Target, endonuclease III from Bacillales: MDKYRLIELLNNCTELFHKTNSLYQETVNNPKNPSPIVSVYLSEIYTLSEKAKLFLAMNEELAHYEITSLFNFWNDVYFELKEVIGQRDRNTSWLYSKFENYKRQHEIVERMLKDQIQQLN

Starting minibinder, 66 residues: MSREARALERFRNILSDALAFVRRGGRSPEEARAHGRRIKRIFEEDGEYNDEPQRLLDEFLRLVSQ

Co-folded model of the target and the binder:
Amino acid sequence: MDKYRLIELLNNCTELFHKTNSLYQETVNNPKNPSPIVSVYLSEIYTLSEKAKLFLAMNEELAHYEITSLFNFWNDVYFELKEVIGQRDRNTSWLYSKFENYKRQHEIVERMLKDQIQQLN
Amino acid sequence: MSREARALERFRNILSDALAFVRRGGRSPEEARAHGRRIKRIFEEDGEYNDEPQRLLDEFLRLVSQ
Repeated sequence: MDKYRLIELLNNCTELFHKTNSLYQETVNNPKNPSPIVSVYLSEIYTLSEKAKLFLAMNEELAHYEITSLFNFWNDVYFELKEVIGQRDRNTSWLYSKFENYKRQHEIVERMLKDQIQQLN
Repeated sequence: MSREARALERFRNILSDALAFVRRGGRSPEEARAHGRRIKRIFEEDGEYNDEPQRLLDEFLRLVSQ
């Protein structure tokens, strides 16, 4: 397994997490009057998610069900972010729950990838 | 798509990929079963676990044991 490709996968997942977390924090701090700029951030994290998913699809030897779970939990966060930002859901408890699931899964994937990279040193 | 339908699709995708990974020899059946039970607990905490996810999990656990 190529160490460089594992590092790139980890970097893609980490960038997605940091940007998603940033948008999440902005959204929960002002769920009733989101800044217009949050739509730009929503598009940014969608692009980052597609980049991470495409990288994995092009590097199938890196596939692992923990990473698939990560993307599935992220999809739920993205959906709930759209519901709150689009003012279709004024209650942020669904968004909170989905983000906690995603955060926990990110920590699992992060540890797994770091351990795999270390084993190749 | 409703939240319930989204949850079921998510649950199915997670279990399907775990089964495929075990069949490729990538992880032990025991580890995959533990993953499936962890995912069940997450869905229970969200109030998304019911008869349909239960059927999928039962089938997953049976197939992983083959």

The site is a mostly helical surface. The target's aromatic Tyr65, Phe73, Phe79 and Trp94 lie among acidic residues, including Glu66, Asp76, Glu80 and Asp89, and the basic Lys98 and Arg104. The binder meets this surface with its first two helices and the adjoining loops.

All structures and binding outcomes here are computational predictions, not measurements. Each round makes one mutation in the parent, the best design so far.

## Round 1: p.Ile39Val

Binder Ile39, in helix 2, rests against the target's Phe73. Shortening it to valine leaves the modelled interaction about the same, and the parent is kept. Val39 has no steady target contact, which suggests that this touch on Phe73 contributes little.

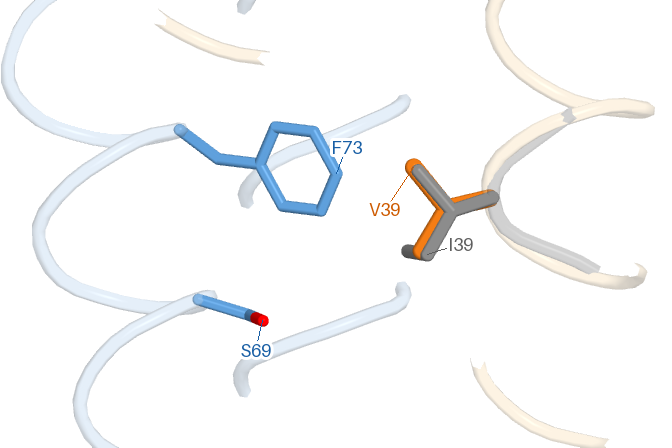
p.Ile39Val near target Ser69 and Phe73, with the old side chain gray, the new one orange and target residues blue. Throughout, dashed lines are the polar contacts of just the one model drawn; some don't hold up in repeat predictions, and the text doesn't count them.

## Round 2: p.Ile14Val

The same shortening comes to helix 1, where Ile14 sits against the target's Ser69, Asn72 and Phe73. The modelled interaction gets weaker, so Ile14 stays. The variant cannot be placed confidently; isoleucine's extra carbon may fill space that valine leaves empty.

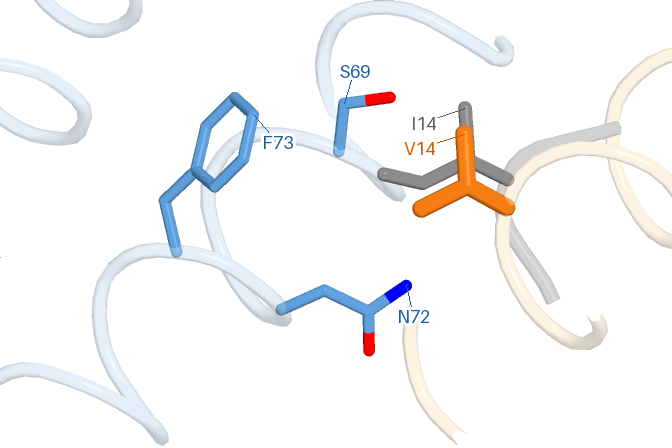
p.Ile14Val beside target Ser69, Asn72 and Phe73.

## Round 3: p.Phe43Tyr

This mutation adds a hydroxyl to Phe43, a helix 2 residue that only grazes the target's Phe73. The result is a predicted loss, and the parent stands. No reliable pose emerges. Perhaps the hydroxyl enters a nonpolar space without a hydrogen-bond partner.

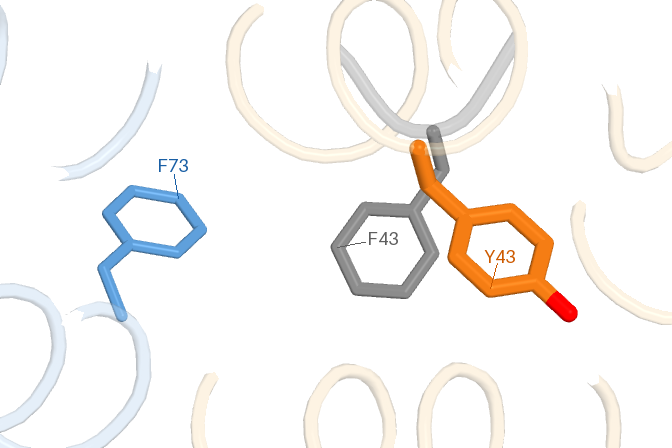
p.Phe43Tyr with target Phe73.

## Round 4: p.His35Phe

His35, in helix 2, lies against the target's Tyr65 and hydrogen-bonds to its Glu66 and Ser69. Phenylalanine here brings a large predicted gain, and the variant becomes the parent.

Phe35 gives up the hydrogen bonds and packs against Tyr65 and Glu66. A larger, nonpolar ring probably covers this patch better. Hydrogen bonds at a surface must compete with water, so losing them can cost less than good packing returns.

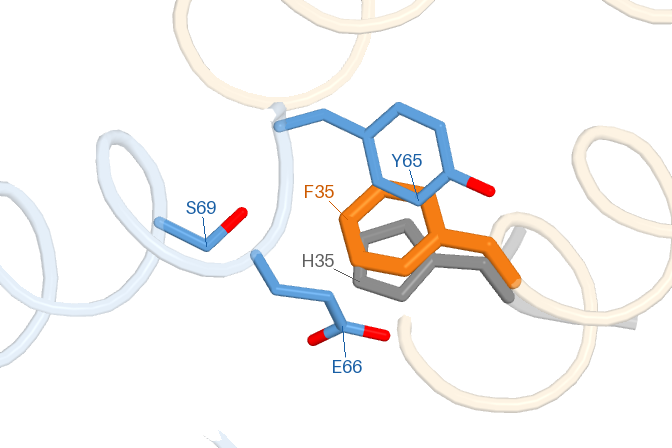
p.His35Phe among target Tyr65, Glu66 and Ser69.

## Round 5: p.Glu31Lys

Glu31, in helix 2, makes only glancing contact with the target's Tyr65, and lysine reverses its charge. The modelled interaction gets much weaker, so Glu31 is retained. There is no dependable pose, and the old contact does not explain so large an effect.

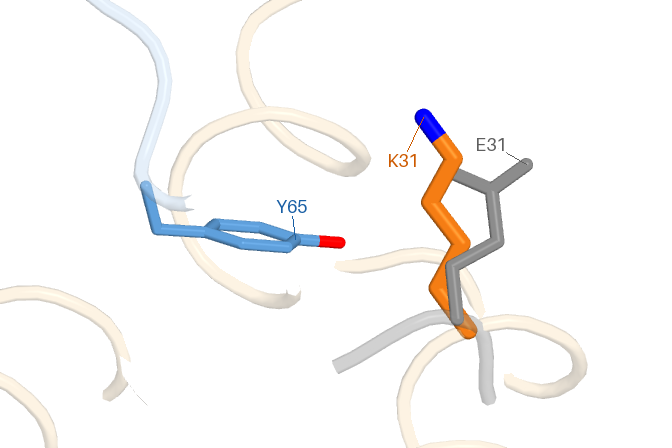
p.Glu31Lys near target Tyr65, with the variant laid onto the parent's pose.

## Round 6: p.Arg38Trp

From helix 2, Arg38 forms a salt bridge with the target's Glu66 and a hydrogen bond to its Gln105. Substituting tryptophan produces a large predicted loss and is not carried forward. The variant's placement is uncertain. A bulky, neutral ring cannot replace the charge pairing, which is a likely cause.

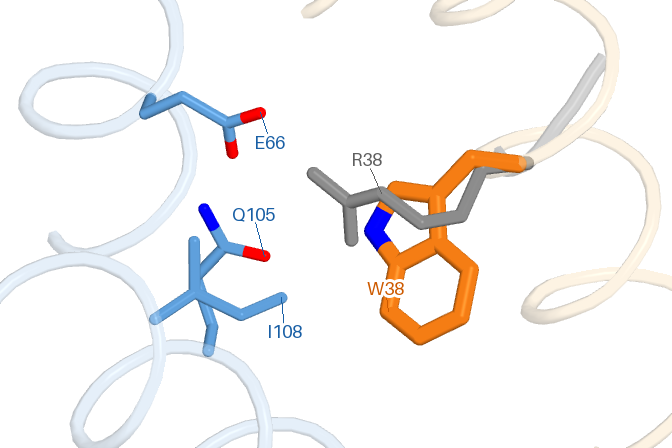
p.Arg38Trp laid onto the parent's pose, with target Glu66, Gln105 and Ile108.

## Round 7: p.Phe21Tyr

Phe21, in helix 1, lies across the target's Ala63, His64 and Tyr65. With tyrosine in its place, the modelled interaction gets stronger, giving a new parent.

Tyr21 touches the same residues, while binder Asp17 loses its hydrogen bond to target Thr68. These contacts do not explain the gain, though a ring with a polar tip may suit this edge of the site.

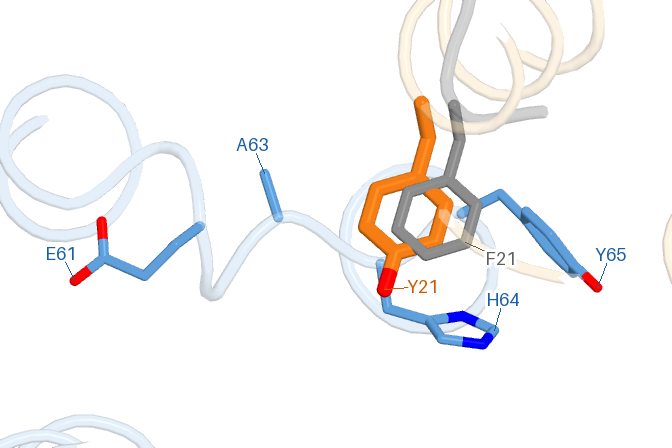
p.Phe21Tyr with target Glu61, Ala63, His64 and Tyr65.

## Round 8: p.Arg27Lys

The binder's loop residue Arg27 reaches target His64 and Tyr65 in the starting design, but holds no steady contact in the current parent. Exchanging it for lysine makes no appreciable predicted difference, and Arg27 stays. Lys27 leans on His64; apparently either positive side chain serves here.

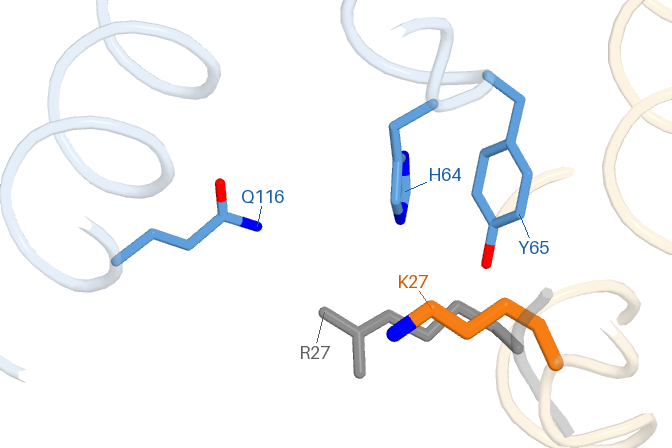
p.Arg27Lys with target His64, Tyr65 and Gln116.

## Round 9: p.Ile42Leu

Ile42, in helix 2, fits against the target's Phe73 and Asn101. Leucine has the same size but branches farther from the backbone. A large predicted loss follows, leaving the parent in place. Leu42 still meets Phe73 but no longer Asn101, suggesting that shape matters here beyond hydrophobicity.

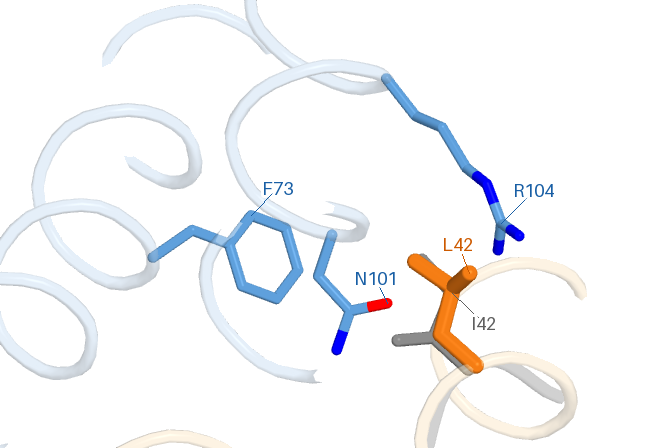
p.Ile42Leu beside target Phe73, Asn101 and Arg104.

## Round 10: p.Ala18Phe

The methyl group of Ala18, in helix 1, sits against the target's Tyr65. When phenylalanine replaces it, the modelled interaction gets much weaker, and the mutation is dropped. No trustworthy pose results. The helix may approach Tyr65 too closely to admit a ring.

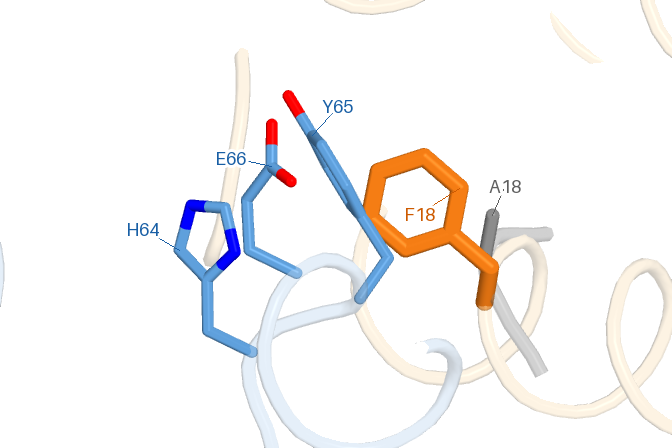
p.Ala18Phe laid onto the parent's pose, near target His64, Tyr65 and Glu66.

## Round 11: p.Arg6Gln

In this parent, Arg6 of helix 1 lies along the target's Phe79. The shorter, neutral glutamine gives a large predicted loss, so Arg6 remains.

The variant cannot be positioned with confidence. Arginine's reach and charge plausibly suit both the aromatic ring and the nearby target Asp76, its salt-bridge partner in the starting design.

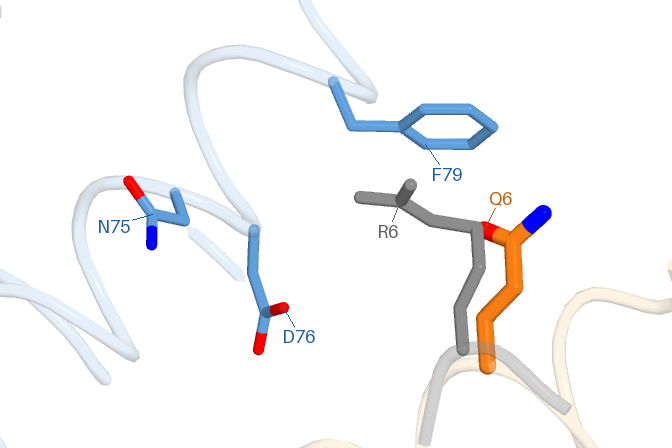
p.Arg6Gln with target Asn75, Asp76 and Phe79.

## Round 12: p.Arg10Thr

Arg10, in helix 1, contacts the target's Asn72, Phe73 and Asp76. It forms a salt bridge with Asp76 and also lies near the like charge of target Lys98. Threonine makes the modelled interaction stronger and is carried forward.

Thr10 rests against Asn72 and Asp76 and hydrogen-bonds to the latter. Elsewhere, binder Asp17 gains a hydrogen bond to Asn72, binder Phe43 settles against Phe73, and binder Asp46 loses its salt bridge with Lys98. A small, neutral side chain may relieve repulsion from Lys98 while still giving Asp76 a partner.

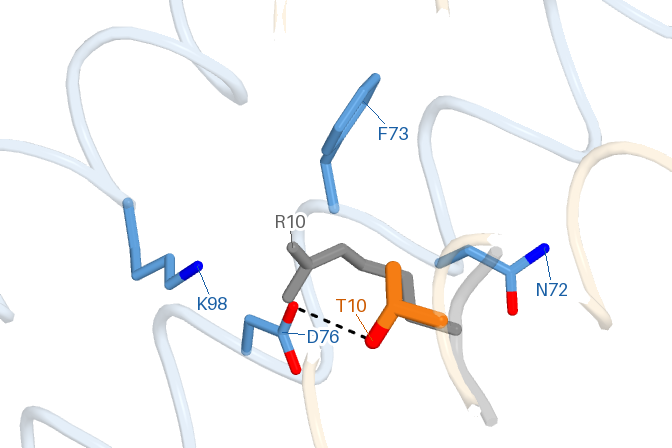
p.Arg10Thr among target Asn72, Phe73, Asp76 and Lys98.

## Round 13: p.Arg24Trp

Arg24, in helix 1, just brushes the target's Glu60 and Ala63. Tryptophan here yields a predicted loss, and the parent is unchanged. Trp24 finds no lasting contact, although binder Tyr21 now touches target Thr68. The cost may come from removing a positive charge near the acidic Glu60.

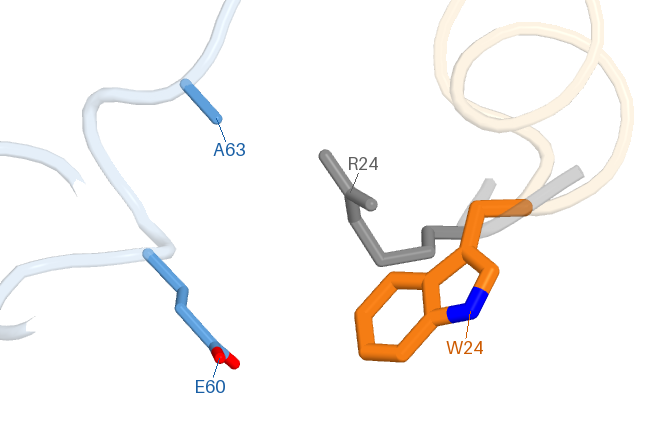
p.Arg24Trp near target Glu60 and Ala63.

## Round 14: p.Ala18Ile

Binder Ala18, still against the target's Tyr65, becomes a branched isoleucine. The modelled interaction gets much weaker, so alanine is kept. The binder adopts a different pose, with Ile18 against target Lys51, probably because the original arrangement has no room for the added bulk.

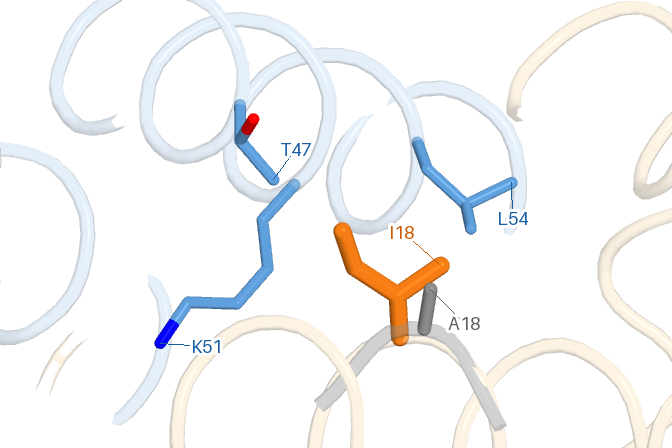
p.Ala18Ile with target Thr47, Lys51 and Leu54, the parent binder laid onto the new pose.

## Round 15: p.Ala18Phe

Phenylalanine again replaces the alanine facing target Tyr65, now in a parent carrying Thr10. The predicted loss is large, and Ala18 stays.

Phe18 does contact Tyr65, but the pose shifts. Binder Phe35 loses a contact with target Ser69, and binder Glu48 loses its salt bridge with target Lys98. Crowding would account for every result at position 18.

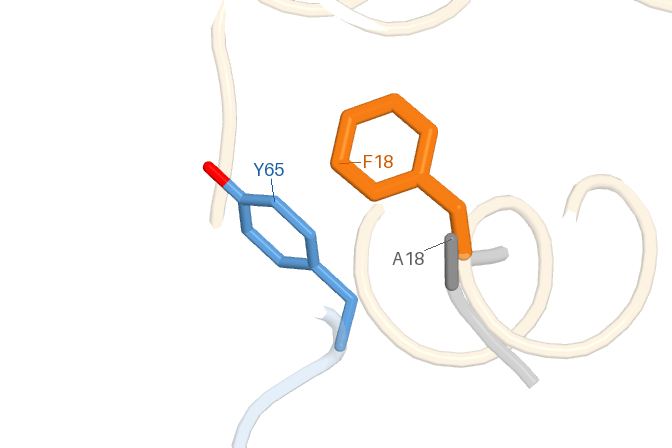
p.Ala18Phe beside target Tyr65.

## Round 16: p.Asp17Thr

Asp17, in helix 1, touches the target's Thr68 and hydrogen-bonds to its Asn72. With threonine, the modelled interaction gets much weaker, and the parent is retained.

Thr17 keeps the Thr68 contact but not the hydrogen bond. Binder Ala32 now meets target Tyr65, and the salt bridge with target Lys98 passes from binder Glu48 to Asp46. Losing the Asn72 bond may contribute, though earlier parents also lack it, so aspartate's charge or shape could matter too.

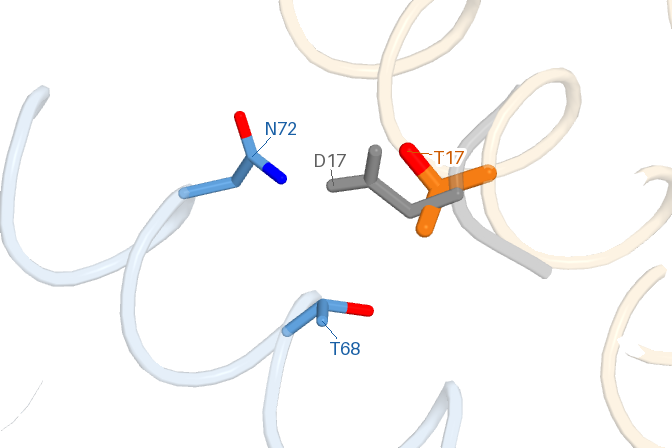
p.Asp17Thr with target Thr68 and Asn72.

## What the target wants

The best design combines p.His35Phe, p.Phe21Tyr and p.Arg10Thr, with a confidently modelled interface and a large predicted gain over the start.

Final sequence: MSREARALETFRNILSDALAYVRRGGRSPEEARAFGRRIKRIFEEDGEYNDEPQRLLDEFLRLVSQ

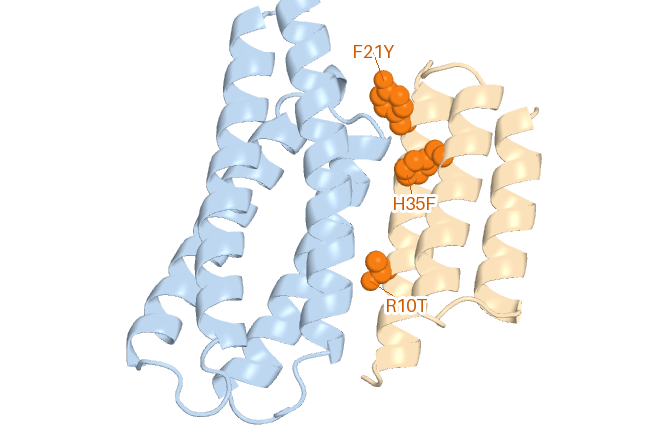
The final complex, with the target pale blue, the binder pale orange and side chains that differ from the start as orange spheres.

Around the target's Tyr65, the predictions favor aromatic binder residues, phenylalanine at 35 and tyrosine at 21, with a small alanine at 18. At target Phe73 they favor isoleucine at binder positions 14 and 42, and phenylalanine over tyrosine at 43. Positions 27 and 39 tolerate the conservative changes tried.

Among the binder's polar residues, the predictions favor Arg6 by target Asp76 and Phe79, Arg38 by target Glu66 and Gln105, Asp17 by target Asn72, and a small, neutral Thr10 by Asp76. Binder Arg3 pairs with target Glu80 and Asp89, binder Asp46 bonds to target Ser97 and Asn101, and binder Glu48 pairs with target Lys98, but no round tests these positions.

The predictions argue against adding bulk at 18, reshaping Ile14 or Ile42, and giving up Arg6, Asp17 or Arg38. Even peripheral residues deserve care, since lysine at 31 and tryptophan at 24 both bring predicted losses, the former a large one.